The target was a tail fiber assembly protein: MSNIYIDWSKMVTAEMKEAEADAKLLIAVEAELTIRRLEADKAISPLQDAVDLEMATPEEAALLTEWKRYRVYLSRVPQQVGYHKVITWPEKPVDA

The starting binder was an antibody Fv: VH: QVQLVQSGAEVKKPGASVKVSCKGSGYTFTSDFMHWVRQAPGQRLEWIGEILPEVGVAYYNQKFKGRVTLTVDISASTAYMELSSLRSEDTAVYYCARPDDDPDMVGVISVWGQGTLVTVSS VL: DVVMTQSPLSLPVTPGEPASISCRSSQSLLESKPPTFVNWYLQKPGQSPQLLIYGVSNRASGVPDRFSGSGSGTDFTLKISRVEAEDVGVYYCMQETPKLMTFGQGTKVEIK

Co-folded model of the target and the binder:
Amino acid sequence: MSNIYIDWSKMVTAEMKEAEADAKLLIAVEAELTIRRLEADKAISPLQDAVDLEMATPEEAALLTEWKRYRVYLSRVPQQVGYHKVITWPEKPVDA
Amino acid sequence: QVQLVQSGAEVKKPGASVKVSCKGSGYTFTSDFMHWVRQAPGQRLEWIGEILPEVGVAYYNQKFKGRVTLTVDISASTAYMELSSLRSEDTAVYYCARPDDDPDMVGVISVWGQGTLVTVSS
Amino acid sequence: DVVMTQSPLSLPVTPGEPASISCRSSQSLLESKPPTFVNWYLQKPGQSPQLLIYGVSNRASGVPDRFSGSGSGTDFTLKISRVEAEDVGVYYCMQETPKLMTFGQGTKVEIK
């Protein structure tokens, strides 16, 4: 009977695969947060200009307020129960 | 240091109006909502509404709709709460409150004014 | 509207002993959009409310580690591991949605 050597240093355990998948999921979630924050900033910029120049309509002022609230809710996503595997994304002001 | 300093106590008759001021210092006045909360003697805290100073947009507890107006004077770093058609049950201590500028506690109400007693009596 | 209900409303305590305050929301805070959180405030006699706990379980700056918060969904708890004389006052839970902020009735903690 021949002896078999197994190099345990090269074994990838189920726990290591699971941790790797979890880390990739977190990166994807953080990327989604970044995308949503940039989208909010892009929507805010012209509304902010209108408010700063005292040219905003009441509707534009309200929309600016709702986009700023949306950014606050985005900052709280990491505090949700089940983060980063279960996420309830805040609704965008335009989509509501 | 973030501080909110409110105007002094007021005594009013039923049917009158009251305007309470709240002057902020030690923070960016326009950075977040200013909230108003009241407490009648021996009662729970009751939210009145909020205003975002930068744009002057306010949201109100429906209980007070039509009687409360929130405004700001950005140049004076001062928020105002006006309550009209006063009734005896409006006797309470009125607070302004807001988040501080702590990036770890975004939107968390942590700074309170000293309170303003409004007494409504005939 | 979300109603916050505290229990007990009165809590006489002996210094050095633990205390526990319950707060129940009429709706699951996990199901609001977005999910909301519970904060805890202490109002000492003659003072404005002061923040103790935010985001269910985070202690505010300067709050002693004898205070802890926990909970999820509809059921939330504030614990004081060892009550001190300076801890007397009325404790409020609070939840915040975009258009409404609601407080519990308060729990008066006093030394017996």

No antibody described here was made or assayed; structures and binding effects alike are predictions. Numbering is sequential along each chain.

The site was a largely helical surface with an adjoining loop. The heavy chain covered target V51, T65 and V72, with salt bridges to K68 and R69. The light chain lay against target Y73, R76 and the loop around V81.

The first mutant was heavy-chain V55Y/V108K. V55 had rested against target V51 and L64, while V108 had grazed target R76. It scored below the start, which remained the running best. No reliable pose emerged. Tyrosine may have crowded the helices, or lysine may have been repelled by R76.

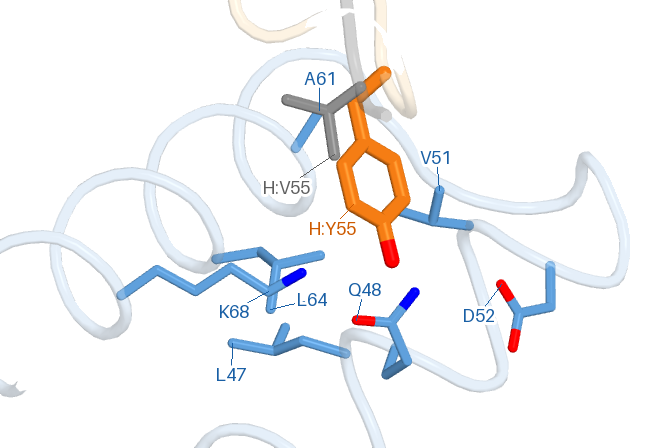
Heavy-chain V55Y overlaid on the earlier pose near target V51 and L64, with the old side chain gray, the new orange and target residues blue. Throughout, dashed lines are the polar contacts of just the one model drawn; some don't hold up in repeat predictions, and the text doesn't count them.

Next, heavy-chain L52D was paired with light-chain P35Q. The leucine had touched target T65 and K68, and the proline target Q80 and T88. Scoring above the start, this mutant became the running best. The aspartate hydrogen-bonded to T65 and formed a salt bridge with K68, while the glutamine kept Q80 and hydrogen-bonded to the backbone of target V81. Satisfying these polar groups probably helped, though neither mutation was tried alone.

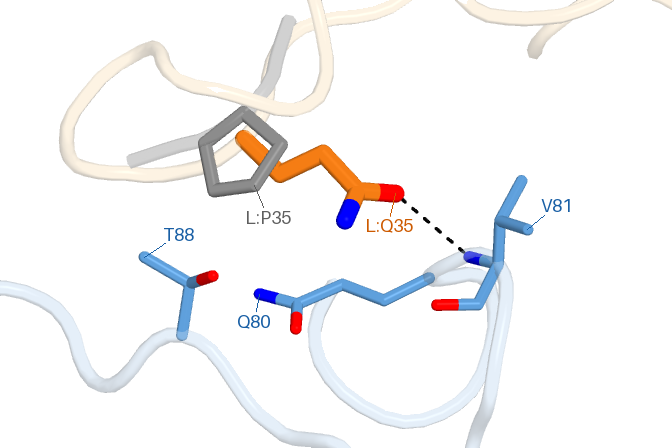
Light-chain P35Q beside target Q80, V81 and T88.

Light-chain E96W replaced a glutamate that had formed a salt bridge with target R76. The result fell far below the running best. The complex could not be modelled confidently, but a bulky neutral ring presumably could not replace the arginine's charged partner.

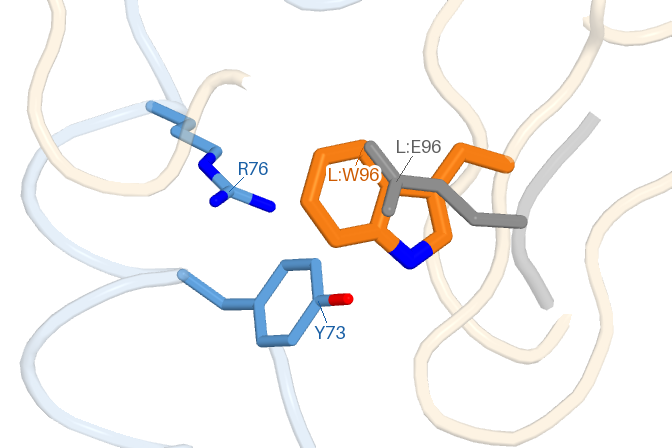
Light-chain E96W near target Y73 and R76.

In light-chain P34A/F37M/K99R, the proline had contacted target Y73 and P90, and the phenylalanine target R76, Q79 and Q80. The lysine had paired with target E66 and leaned on R69. This mutant scored far below the running best and had no dependable pose. Losing two rings may have cost packing, although the arginine could also have contributed.

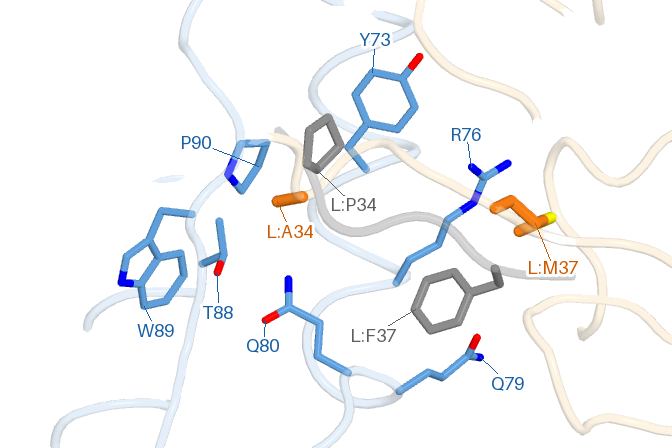
Light-chain P34A/F37M among target Y73, R76, Q80 and P90.

Heavy-chain F33S came with light-chain S32N/G55V. F33 had lain across target T65 and R69, whereas S32 and G55 had only brushed target T88 and Q79, respectively. The combination scored far below the running best, with its placement uncertain. Serine may have left a gap, or the larger light-chain residues may have lacked room.

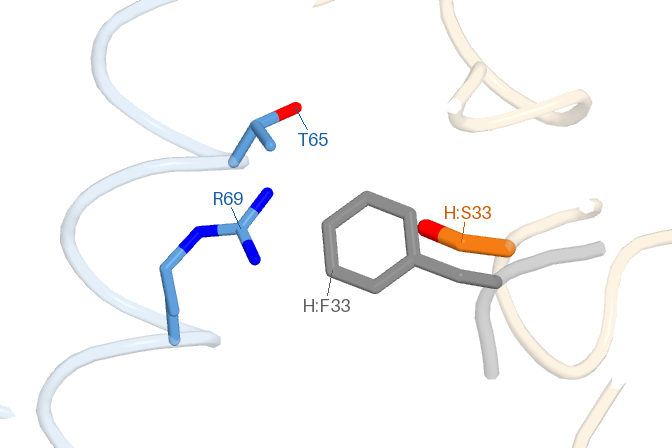
Heavy-chain F33S opposite target T65 and R69.

Another mutant joined heavy-chain E54K/V106N to light-chain S32R. E54 had hydrogen-bonded to target Q48, close to the like charge of target D52. V106 had touched target V72 and made a backbone hydrogen bond to R76, and S32 had skimmed target T88. The mutant landed far below the running best. Without a trustworthy pose the cause was unclear, but any relief of charge repulsion was evidently insufficient.

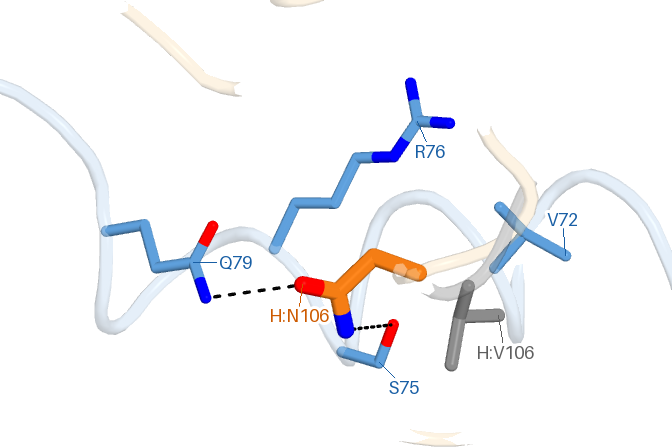
Heavy-chain V106N near target V72, S75 and R76.

Heavy-chain V55I added one carbon to a side chain nestled against target V51 and A61. It scored far below the running best and gave no convincing complex. Since both residues are hydrophobic and branched, the likeliest explanation was a tight limit on size.

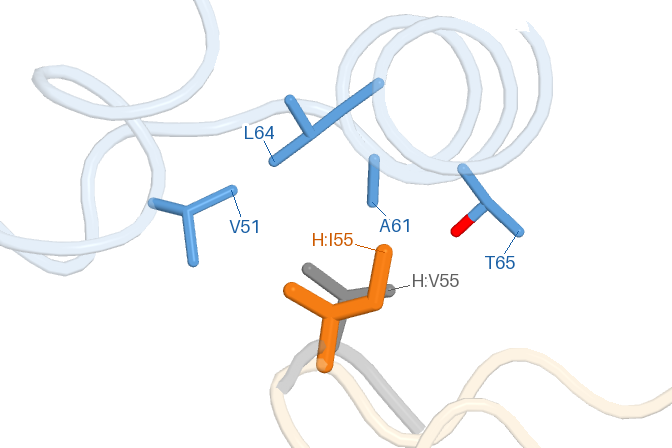
Heavy-chain V55I beside target V51, A61 and L64.

Heavy-chain F33A was combined with light-chain G55N/K99R. F33 had covered target T65 and R69, G55 had just reached target Q79, and K99 had engaged target E66 and R69. Together the mutations scored far below the running best. Their contacts could not be assigned, though removal of the heavy-chain ring was again a plausible cause.

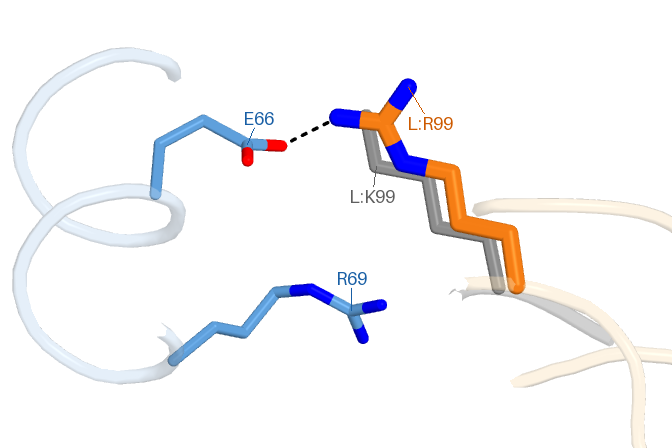
Light-chain K99R with target E66 and R69.

Heavy-chain V55Y and light-chain E96W were then tried together, replacing the valine against target V51 and A61 and the glutamate paired with target R76. This pair came in far below the running best, without a reliable pose. That was consistent with the cost of E96W alone and the apparent size limit at heavy-chain 55.

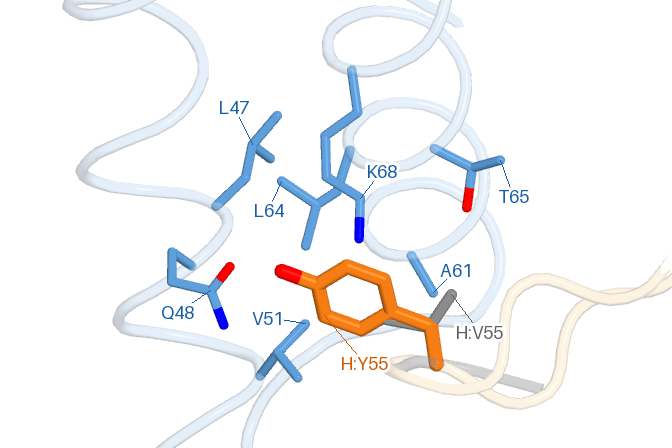
Heavy-chain V55Y overlaid on the earlier pose near target V51, A61 and L64.

Heavy-chain V57P/Y59F/G107E followed. V57 had touched target A61, Y59 had rested on target T65 and hydrogen-bonded to E66, and the G107 backbone had hydrogen-bonded to target R76. The mutant scored far below the running best and could not be placed with confidence. Phenylalanine lacks the hydroxyl that reached E66, and adding proline or removing glycine may have distorted the loops.

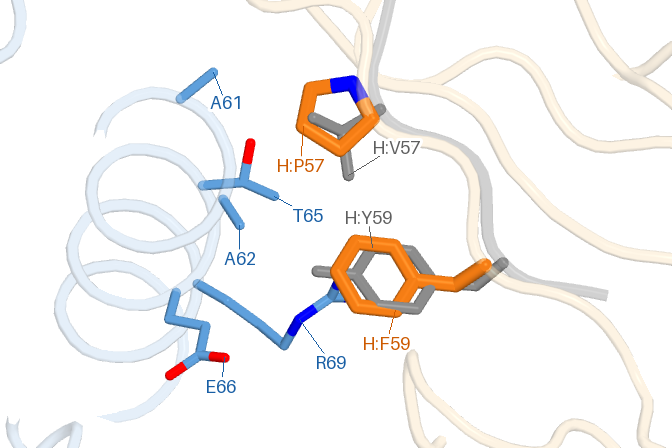
Heavy-chain V57P/Y59F facing target A61, T65 and E66.

Heavy-chain V106P/V108L was accompanied by light-chain P34E. V106 had contacted target V72 and R76, V108 had grazed R76, and P34 had sat against target Y73 and P90. This mutant scored far above the running best and replaced it. P106 met target S75, while L108 and E34 only brushed target R76 and T88. Elsewhere, heavy-chain V57 shifted from target A61 to T65, heavy-chain Y59 reached target R69, and light-chain L29 reached target V81. Hydrogen bonds from heavy-chain G107 to R76 and light-chain Q35 to V81 were lost. The new side chains' own contacts explained little, so a broader resettling may have been responsible.

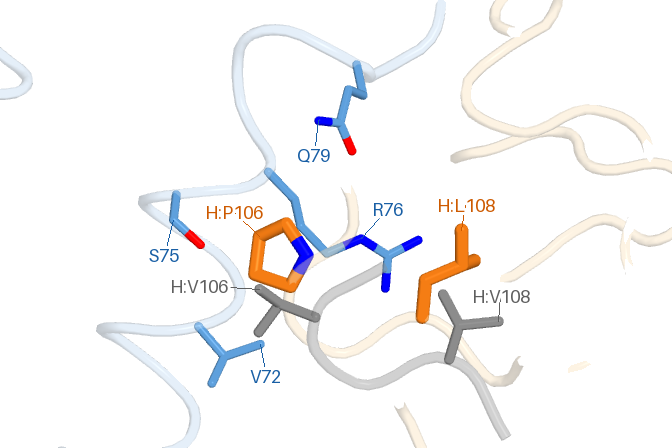
Heavy-chain V106P/V108L near target V72, S75 and R76.

On that background, heavy-chain F33Y/V57N was tried with light-chain P98M. F33 had touched target T65 and R69, and V57 had shared T65. P98 had lain on target Y73, with a backbone hydrogen bond to R69. The mutant scored about level with the running best and was not kept. Methionine preserved the proline's contacts and tyrosine retained R69, but asparagine made only glancing contact. The salt bridge from heavy-chain D52 to target K68 disappeared, as did a hydrogen bond from light-chain Q35 to target Q80. Methionine's added packing against R69 may have compensated.

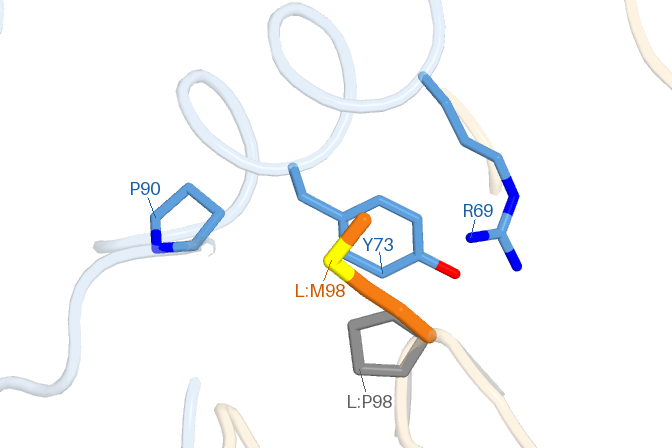
Light-chain P98M beside target R69, Y73 and P90.

Heavy-chain F33H and light-chain Y54S changed the ring over target T65 and R69 and a framework tyrosine against target Q79. The score was essentially unchanged, and the running best stood. Histidine still lay on R69, serine scarcely reached Q79, and heavy-chain D52 lost its salt bridge to target K68. Across the mutants at heavy-chain 33, a flat ring against the arginine seemed to matter more than which ring it was.

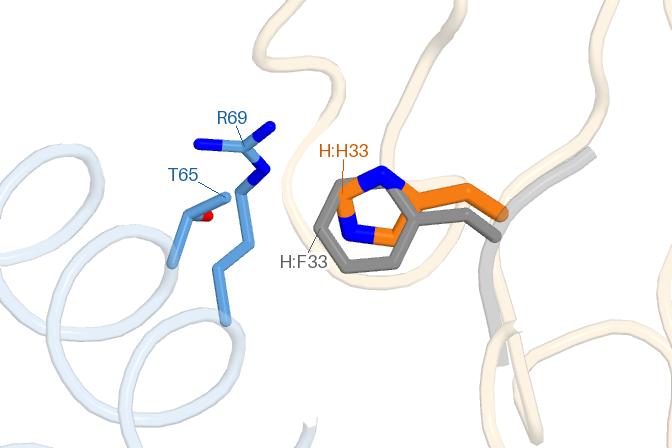
Heavy-chain F33H opposite target T65 and R69.

Heavy-chain P106N altered the proline resting on target S75. It scored roughly even with the running best, so proline stayed. Asparagine hydrogen-bonded to S75, and light-chain T36 gained contact with target V81. A polar bond apparently offered little over the packing it replaced, perhaps because water competes for such groups.

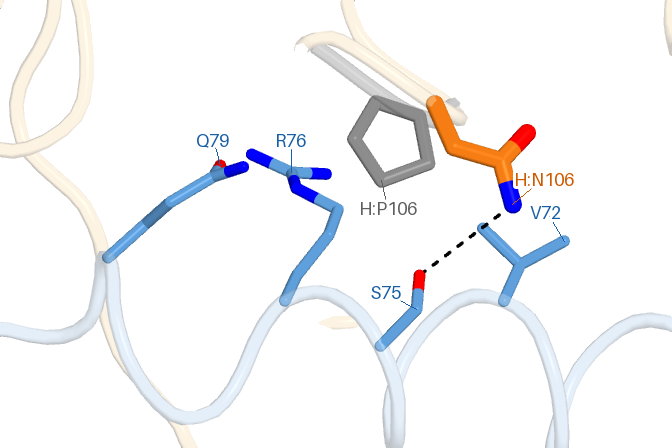
Heavy-chain P106N near target V72, S75 and R76.

Heavy-chain V57L/P106S was joined by light-chain P98I. V57 had contacted target T65, P106 target S75, and P98 target R69 and Y73. The score dropped far below that of the running best. Leucine lay on target A62 instead, serine made little contact, and isoleucine touched R69 and Y73 without the backbone hydrogen bond. Light-chain T97 gained a backbone hydrogen bond to Y73, but light-chain L30 lost target V86, and light-chain Q35 lost its bond to target Q80 and its packing on W89. These scattered losses suggested a poorer overall fit that could not be traced to one mutation.

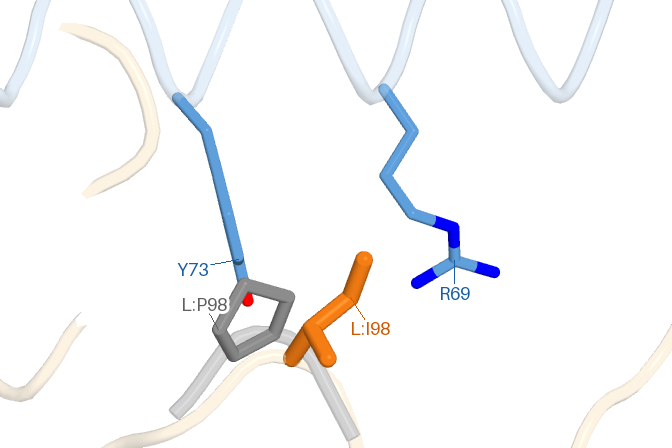
Light-chain P98I beside target R69 and Y73.

Heavy-chain P106V exchanged the proline against target S75 for the starting residue. This mutant scored above the running best and took its place. Valine settled against target V72, and light-chain T36 touched target V81. Because the T36 contact had also appeared with asparagine, to no benefit, hydrophobic packing on V72 was the likelier cause. By inference, the earlier large gain owed more to heavy-chain V108L, light-chain P34E or both than to the proline.

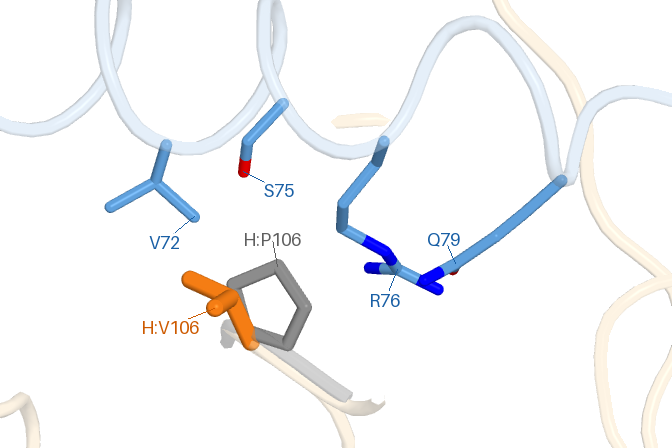
Heavy-chain P106V near target V72, S75 and R76.

This was the best design overall, and it scored far above the start. It carried heavy-chain L52D/V108L and light-chain P34E/P35Q: VH: QVQLVQSGAEVKKPGASVKVSCKGSGYTFTSDFMHWVRQAPGQRLEWIGEIDPEVGVAYYNQKFKGRVTLTVDISASTAYMELSSLRSEDTAVYYCARPDDDPDMVGLISVWGQGTLVTVSS VL: DVVMTQSPLSLPVTPGEPASISCRSSQSLLESKEQTFVNWYLQKPGQSPQLLIYGVSNRASGVPDRFSGSGSGTDFTLKISRVEAEDVGVYYCMQETPKLMTFGQGTKVEIK

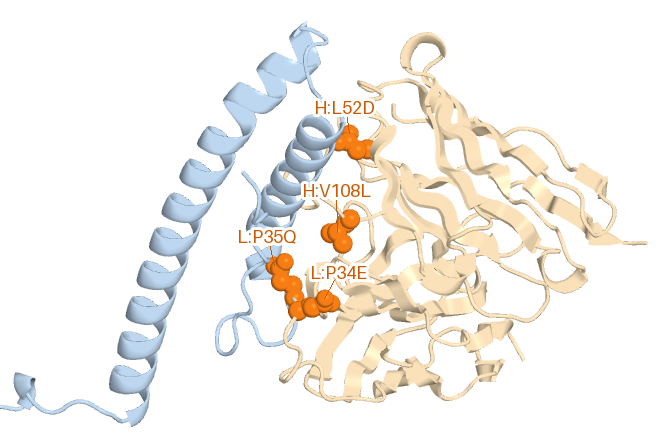
The final complex, with the target pale blue, the binder pale orange and side chains differing from the start as orange spheres.

Against this target, the predictions favored acidic partners for the basic helical residues: heavy-chain E50 for target R69, heavy-chain D52 and E54 for target K68, and light-chain E96 for target R76. Around these pairs they favored a ring at heavy-chain 33 and compact valines at heavy-chain 55 and 106. The best model also kept heavy-chain Y59 bonded to target E66, with heavy-chain L108 and light-chain F37 against R76. At the target loop, light-chain Q35 spanned target Q80 and T88 to P90 while bonding to the Y73 backbone, and hydrophobic light-chain L29, L30, V38, V56 and F76 surrounded target V81.

The predictions argued most directly against enlarging heavy-chain V55 or replacing light-chain E96 with tryptophan. With less certainty, since other mutations came along, they also disfavored small residues at heavy-chain 33 and the loss of light-chain F37 or the heavy-chain Y59 hydroxyl.